# Editing a nanobody against a pyrrolo-quinoline quinone repeat protein

The target is a pyrrolo-quinoline quinone repeat domain-containing protein from Chloroflexota, possibly a single domain of it.

Target sequence: MSGSVYIGSEDFTLRAFDSATGTPLWSYLTGGQVLGGPTATSSAVYFGSNDNNVYALDASTGANLWTVDRQRKWDTFGPENKRDYCR

Starting nanobody, numbered sequentially along the chain: EVQLVESGGGLVQPGGSLRLSCAASGRTFSIKVMAWFRQAPGQEREFVAGILWRGGETLYADSVRGRFTNSRDNSKNTLYLQMNSLRAEDTAVYYCAAGSRGYVSRNSLPSDFDYWGQGTLVTVSS

Co-folded model of the target and the binder:
Amino acid sequence: MSGSVYIGSEDFTLRAFDSATGTPLWSYLTGGQVLGGPTATSSAVYFGSNDNNVYALDASTGANLWTVDRQRKWDTFGPENKRDYCR
Amino acid sequence: EVQLVESGGGLVQPGGSLRLSCAASGRTFSIKVMAWFRQAPGQEREFVAGILWRGGETLYADSVRGRFTNSRDNSKNTLYLQMNSLRAEDTAVYYCAAGSRGYVSRNSLPSDFDYWGQGTLVTVSS
């Protein structure tokens, strides 16, 4: 893996630490608990949060690359009318 | 709105110490992160130390790690920076910053923060 360790927390954060020294590198606060183990590559960290989102963050900086909220999209349109009223 | 007021700056000799304070007031419930930046003459504003207002670790720029200690008192909405073993290159205006996005990195940028204090001058000179 990379030279970083990524830890999810019940305090709603995903945190990154230097694997050799334990020095904190970055922290990212979500809207819910981060309980599952993240999956990391050399460039990105992927994880789920109890806020119903999946996050991808830059592995070195913690900057958000993308976020997907599957539940909110479907809740907006309702079952009878699948057309996008928001346009 | 959030107002930030820094204090504690001054003149100090190399090897000396100072403690900066940043008091937050106003709509402080919106604050998710607070940080210290500094700006030396002729330089861009650079990150010094930061912390998520809930939970997170304090992050430090490499140039100050081990010498500076960030701490907070949530009951007073106040962020502190204890600066030890000061060097001439620490001379700068120190700014307190706060943001509503819950993200901090040891390489955080000024654009990551929404609210700024007026700055407090720290001069390290013999």
């Amino acid at each position: 893996m990379s030279g970083s360790v990524y830890i999810g927390s019940e305090d709603f954060t995903l945190r990154a630490f230097d694997s050799a020294t334990g020095t904190p590198l970055w922290s990212y606060l979500t809207g819910g608990q981060v309980l599952g183990g993240p999956t990391a590559t050399s460039s990105a960290v992927y994880f789920g949060s109890n806020d119903n989102n999946v996050y991808a963050l830059d592995a070195s900086t913690g900057a958000n690359l993308w976020t997907v909220d599957r539940q909110r999209k479907w809740d907006t349109f309702g079952p009878e009318n699948k057309r996008d009223y928001c346009r | 709105e959030v107002q930030l007021v820094e204090s504690g700056g001054g003149l100090v000799q190399p090897g000396g110490s100072l403690r900066l304070s940043c008091a937050a007031s106003g709509r402080t419930f919106s604050i998710k992160v607070m940080a210290w930046f500094r700006q030396a003459p002729g330089q861009e504003r650079e990150f010094v130390a930061g912390i998520l207002w809930r939970g997170g670790e304090t992050l430090y720029a490499d140039s100050v790690r081990g010498r500076f200690t960030n701490s907070r008192d949530n009951s007073k909405n106040t962020l502190y920076l204890q600066m030890n073993s000061l060097r001439a290159e620490d001379t700068a205006v120190y700014y307190c910053a706060a943001g509503s996005r819950g993200y901090v990195s040891r390489n955080s940028l000024p654009s990551d923060f929404d609210y700024w204090g007026q700055g407090t001058l720290v001069t390290v000179s013999s």

All structures and effects described here come from computer prediction, and real binding may differ.

## CDR3 and CDR2 beside the target strand

The first trial changes the nanobody's glycine 102 to asparagine. This CDR3 glycine forms a backbone-to-backbone hydrogen bond with target Leu29.

As a result of the edit, predicted affinity increases, and the variant becomes the best design so far. Asn102 keeps the bond and rests against target Tyr28 and Leu29, while contact with target Thr61 passes from the nanobody's Tyr103 to its Ser105. The gain probably comes from a side chain covering surface that glycine leaves bare.

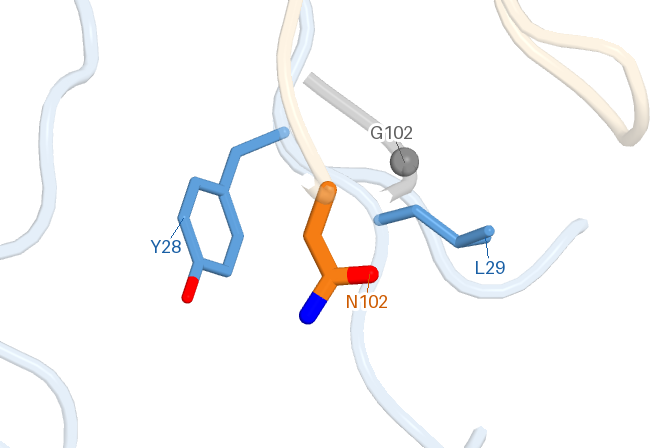
Glycine 102 to asparagine beside target Tyr28 and Leu29, with the old residue in gray, the new side chain in orange and the target in blue. The close-ups each come from a single predicted structure, whose polar contacts are dashed; the description keeps to bonds found in a majority of the models.

The second trial changes glycine 55 to tyrosine and tyrosine 103 to threonine. Gly55, in CDR2, only grazes target Asp11 and Thr13, while Tyr103 lies against target Tyr28, Gly62 and Ala63.

For this variant, predicted affinity declines sharply, and neither edit is kept. Tyr55 reaches target Asp11, Phe12 and Leu29. Thr103 lets go of Ala63 and hydrogen-bonds to the backbone of target Ser27. Elsewhere, contacts with target Thr23, Leu25 and Thr61 are lost, suggesting that one or both edits disturb the wider fit.

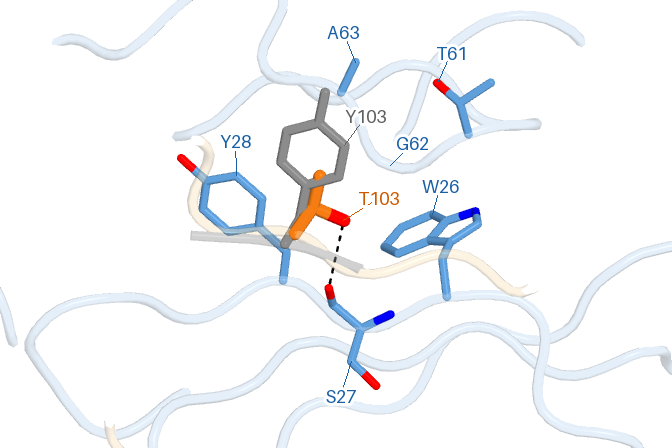
Tyrosine 103 to threonine, with target Trp26, Ser27, Tyr28 and Thr61 to Ala63.

The third trial changes glutamate 57 to aspartate and tyrosine 103 to histidine. Glu57, in CDR2, forms a salt bridge with target Arg15, and Tyr103 still meets target Tyr28, Gly62 and Ala63.

With these edits included, the nanobody is expected to bind about as well as the best design so far, which stays in place. Asp57 keeps the bridge and hydrogen-bonds to target Ser27, and His103 covers the same residues as tyrosine. The nanobody's Asn102 loses side-chain contact with target Leu29, so small gains and losses may cancel.

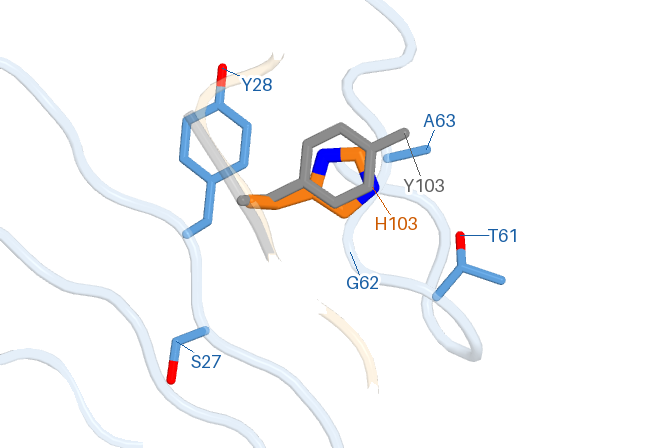
Tyrosine 103 to histidine, with target Ser27, Tyr28 and Thr61 to Ala63.

The fourth trial changes glycine 55 to isoleucine and leucine 59 to methionine. Gly55 sits at the fringe of target Asp11 and Thr13, and Leu59, also in CDR2, lies across target Pro24, Leu25 and Trp26.

Introducing the pair raises predicted affinity, and both edits carry forward. Ile55 meets target Leu29, and Met59 keeps leucine's partners. The nanobody's Glu57 gains a hydrogen bond to target Ser27 but comes close to the like-charged target Asp11. Added nonpolar contact at 55 or methionine's flexibility could explain the gain, though the trial cannot separate them.

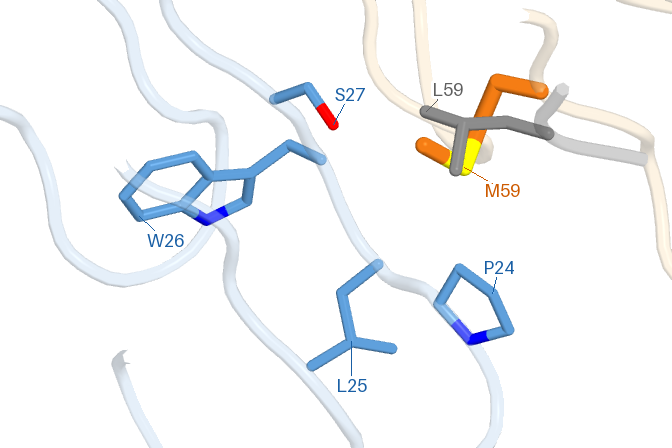
Leucine 59 to methionine, with target Pro24, Leu25, Trp26 and Ser27.

The fifth trial changes glutamate 57 to aspartate and tyrosine 103 to valine. Glu57 now bonds with target Arg15 and Ser27 while sitting near Asp11, and Tyr103 touches target Tyr28, Gly62 and Ala63.

For predicted binding, the combination is beneficial, and it becomes the best design so far. Asp57 keeps its bonds and settles against Ser27, no longer close to Asp11. Val103 retains Tyr28 and Gly62, although the neighboring Asn102 loses Tyr28. The shorter acid may relieve a repulsion that was absent when aspartate was tried earlier, but the compact valine could equally be responsible.

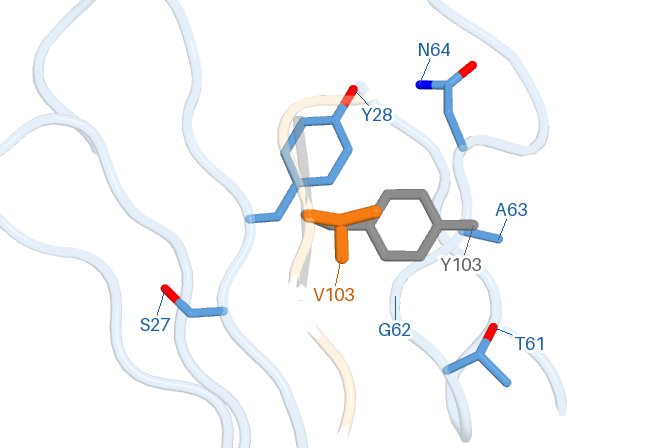
Tyrosine 103 to valine, with target Ser27, Tyr28 and Thr61 to Asn64.

## CDR2 along target Pro24 to Leu29

The sixth trial changes methionine 59 to tyrosine. Met59 spans target Pro24, Leu25 and Trp26.

As a result of this edit, predicted affinity decreases steeply, so methionine stays. Tyr59 keeps those partners and adds hydrogen bonds to target Ser27 and the Trp26 backbone. The longer contact list does not explain the loss. A rigid ring may fit here less comfortably than leucine or methionine, and its bonds may not repay the cost of displacing water.

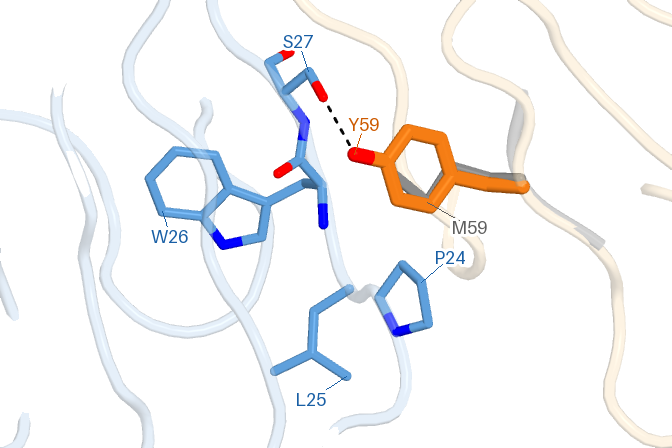
Methionine 59 to tyrosine, with target Pro24 to Ser27.

The seventh trial changes leucine 52 to phenylalanine and serine 105 to alanine. Leu52, in CDR2, rests on target Ser27, and Ser105, in CDR3, touches target Thr61.

For this variant, modelled affinity falls a long way, and the edits are dropped. Phe52 spreads over target Ser27, Tyr28 and Leu29, while Ala105 meets target Trp26 instead of Thr61. The nanobody's Asp57 loses its hold on Ser27. The larger ring may crowd it out, though the change at 105 could also matter.

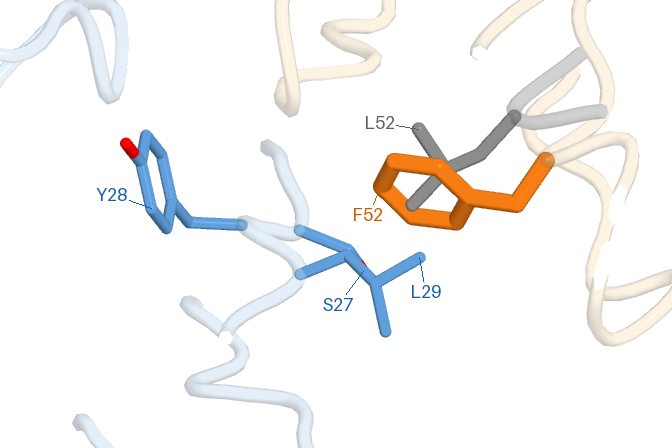
Leucine 52 to phenylalanine, with target Ser27, Tyr28 and Leu29.

The eighth trial changes leucine 52 to glutamine and isoleucine 55 to methionine. Leu52 covers target Ser27, and Ile55 now lies against target Asp11.

With both included, the nanobody is expected to bind far more weakly than the best design so far, and neither is kept. Gln52 trades close packing for a hydrogen bond to Ser27, Met55 still touches Asp11, and the nanobody's Asn102 loses side-chain contact with target Leu29. A polar amide may be a poor substitute for leucine's snug fit, but its effect is not isolated.

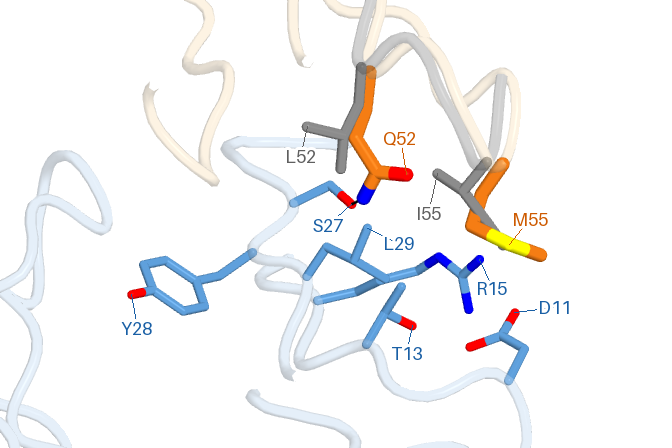
Leucine 52 to glutamine and isoleucine 55 to methionine, with target Asp11, Thr13, Arg15 and Ser27 to Leu29.

## The salt bridge and the backbone pairing

The ninth trial changes aspartate 57 to alanine and valine 104 to glutamate. Asp57 bonds with target Arg15 and Ser27, while Val104, in CDR3, pairs its backbone with that of Ser27.

Introducing these edits greatly lowers predicted affinity, and they are discarded. The model cannot place the nanobody reliably, so new contacts are unknown. Alanine cannot form a salt bridge, and glutamate may bury a charge beside the paired backbones. Either could be costly.

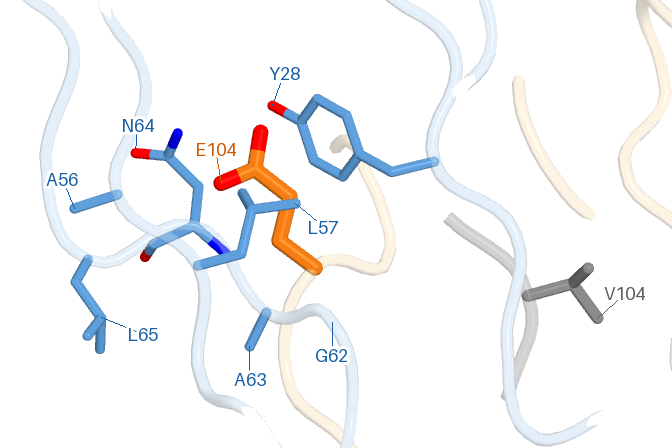
Valine 104 to glutamate, laid onto the earlier design's pose, with target Tyr28, Ala56, Leu57 and Gly62 to Leu65.

The tenth trial changes aspartate 57 to serine and valine 104 to phenylalanine. The old residues again supply the bridge to target Arg15 and the bonds to target Ser27.

For predicted binding, this pair is strongly detrimental and is set aside. No trustworthy arrangement of the complex emerges. Serine gives up the negative charge, and phenylalanine may be too large to let the backbones meet.

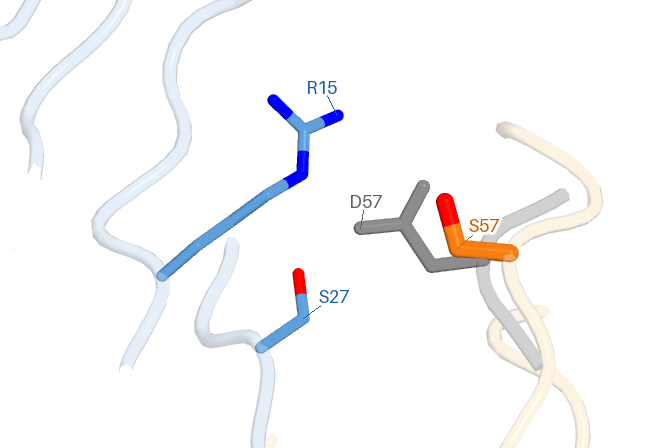
Aspartate 57 to serine, laid onto the earlier design's pose, with target Arg15 and Ser27.

The eleventh trial changes asparagine 102 to histidine and valine 103 to lysine. Asn102 holds target Leu29 through a backbone bond and side-chain contact, and Val103 touches target Tyr28 and Gly62.

As a result of these edits, computed affinity drops heavily, so both are left behind. His102 preserves the Leu29 interactions, and Lys103 keeps valine's partners and adds target Ala63. The contacts offer no clear explanation. One possibility is that lysine brings a charge to a patch with no acid to balance it.

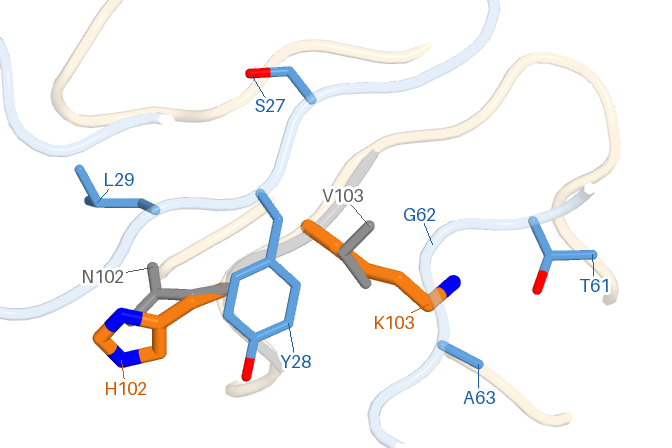
Asparagine 102 to histidine and valine 103 to lysine, with target Ser27 to Leu29 and Thr61 to Ala63.

## Around target Leu25 and the Ser60 loop

The twelfth trial changes arginine 106 to aspartate and asparagine 107 to aspartate, both in CDR3. Arg106 lies against target Leu25 and pairs with its backbone, while Asn107 only brushes target Ser60.

For this variant, predicted affinity declines severely, and the edits go no further. Asp106 keeps the Leu25 interactions, and Asp107 skims target Ser60 and Thr61. With contacts almost unchanged, the cause is unclear. Adjacent negative charges might unsettle the loop or be costly to shield from water.

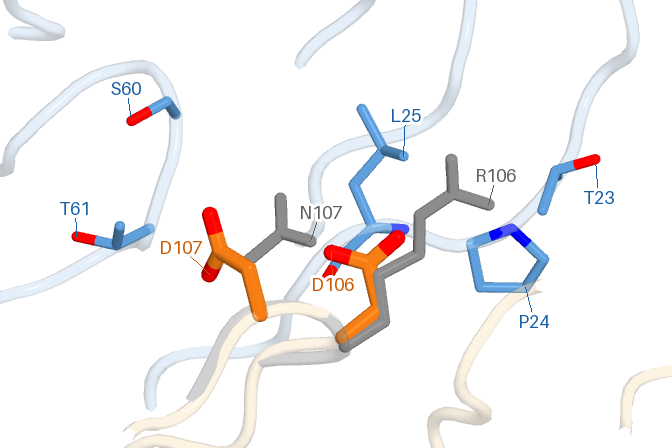
Arginine 106 to aspartate and asparagine 107 to aspartate, with target Thr23 to Leu25, Ser60 and Thr61.

The thirteenth trial changes leucine 52 to proline and asparagine 107 to aspartate. Leu52 sits against target Ser27, and Asn107 is at the edge of target Ser60.

With this pair included, the nanobody is expected to fall far short of the best design so far, which is retained. Its position on the target becomes uncertain. Proline restricts the backbone and may distort CDR2, but Asp107 also appears in the preceding variant and may share the responsibility.

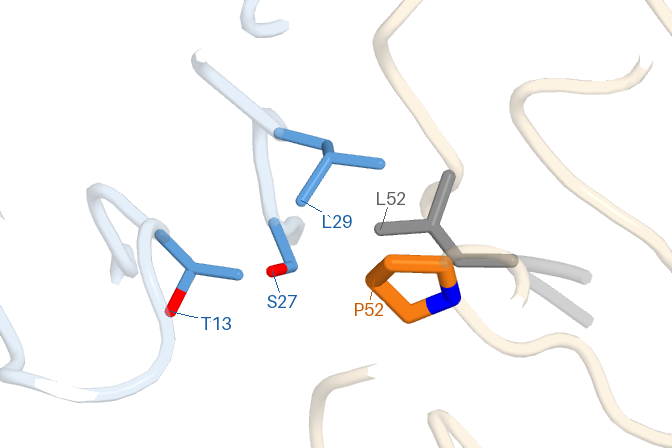
Leucine 52 to proline, with target Thr13, Ser27 and Leu29.

The fourteenth trial changes valine 104 to histidine and serine 105 to tyrosine. Val104 bonds to the backbone of target Ser27, and Ser105 rests against target Thr61.

Introducing these edits lowers predicted affinity drastically, and both are rejected. The model finds no dependable binding arrangement. Rings in place of two small side chains may hold CDR3 too far from the target strand.

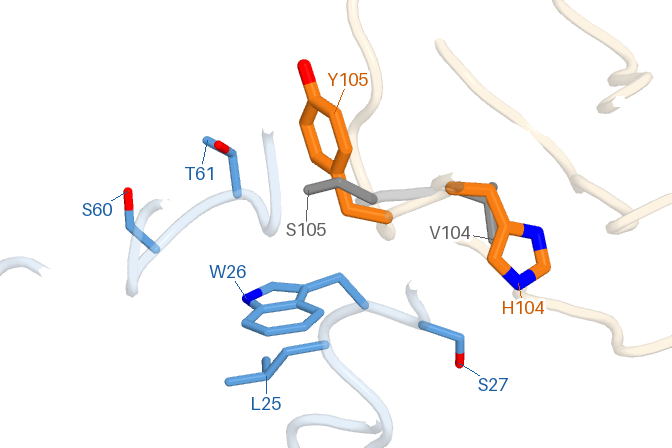
Valine 104 to histidine and serine 105 to tyrosine, with target Leu25 to Ser27, Ser60 and Thr61.

## Around target Arg15 and Tyr28

The fifteenth trial changes aspartate 57 to serine and valine 103 to glutamine. Asp57 engages target Arg15 and Ser27, and Val103 meets target Tyr28 and Gly62.

For predicted binding, the pair is detrimental and is not kept. Ser57 replaces the salt bridge with a hydrogen bond to Arg15 and loses Ser27. Gln103 keeps valine's partners and bonds to the backbone of target Thr61, which the nanobody's Ser105 leaves. Losing the charge pair is a plausible cause. Because this complex keeps a defined arrangement with Ser57, the greater loss in the tenth trial probably involves Phe104.

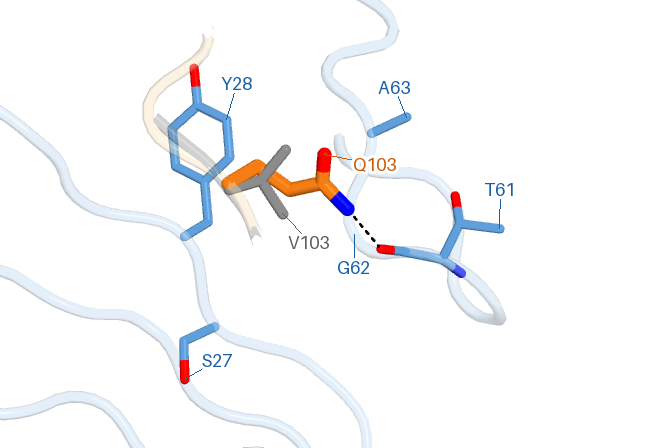
Valine 103 to glutamine, with target Ser27, Tyr28 and Thr61 to Ala63.

The sixteenth trial changes asparagine 102 to threonine and asparagine 107 to phenylalanine. Asn102 touches target Leu29 and bonds to its backbone, while Asn107 makes only glancing contact with target Ser60.

As a result of these edits, predicted affinity decreases, and both asparagines stay. Thr102 keeps the Leu29 interactions and adds a hydrogen bond to its backbone, while Phe107 only skims target Ser60 and Thr61. The contacts leave the loss unexplained, though a nonpolar ring with little to bury it may be a liability.

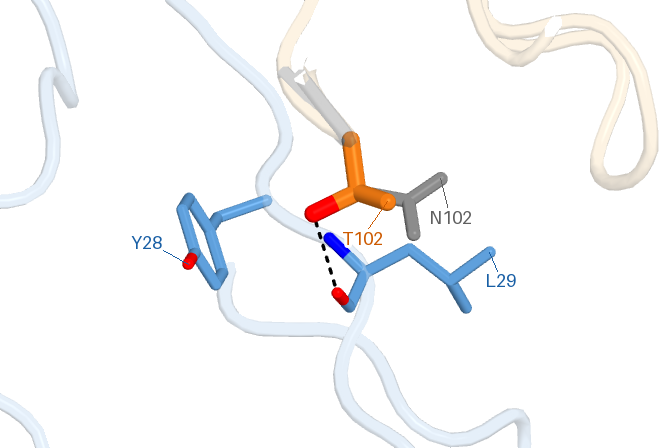
Asparagine 102 to threonine, with target Tyr28 and Leu29.

## The interface as a whole

The best design overall comes from the fifth trial and carries Ile55, Asp57, Met59, Asn102 and Val103. It is predicted to bind far better than the starting nanobody, with a confidently modelled interface.

Final sequence: EVQLVESGGGLVQPGGSLRLSCAASGRTFSIKVMAWFRQAPGQEREFVAGILWRIGDTMYADSVRGRFTNSRDNSKNTLYLQMNSLRAEDTAVYYCAAGSRNVVSRNSLPSDFDYWGQGTLVTVSS

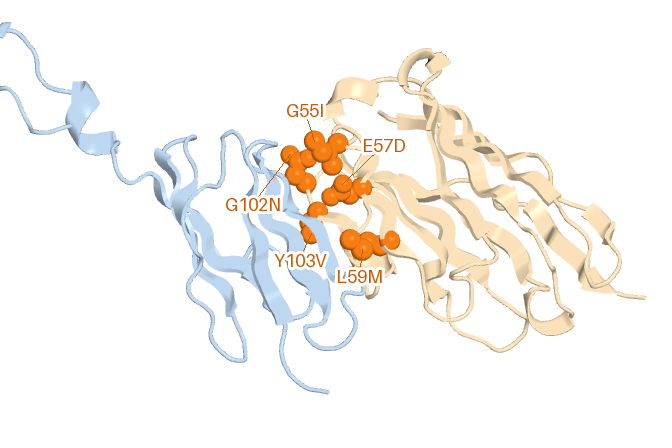
The final complex, with the target in pale blue, the nanobody in pale orange and side chains that differ from the start as orange spheres.

The predictions favor a binder that pairs its backbone with the target strand at Leu25, Ser27 and Leu29, here through nanobody residues 106, 104 and 102. Along that CDR3 stretch, they favor asparagine over glycine at 102, compact valines at 103 and 104, a small serine beside target Thr61 at 105, and the original arginine at 106.

In CDR2, they favor a short acid at 57 that reaches target Arg15 and Ser27 while staying clear of Asp11. Around it, they favor aliphatic side chains: leucine at 52 against target Ser27, isoleucine at 55 near target Asp11 and Leu29, and methionine at 59 across target Pro24 to Trp26.

The clearest edit to avoid is tyrosine at nanobody position 59. Paired edits give less certain warnings against replacing Leu52 or Val104, removing the acid at 57, placing rings at 55, 105 or 107, and putting new charges into CDR3. In these predictions, extra contacts and hydrogen bonds are not enough by themselves, and the favored designs keep the backbone pairing and salt bridge while fitting modest side chains around them.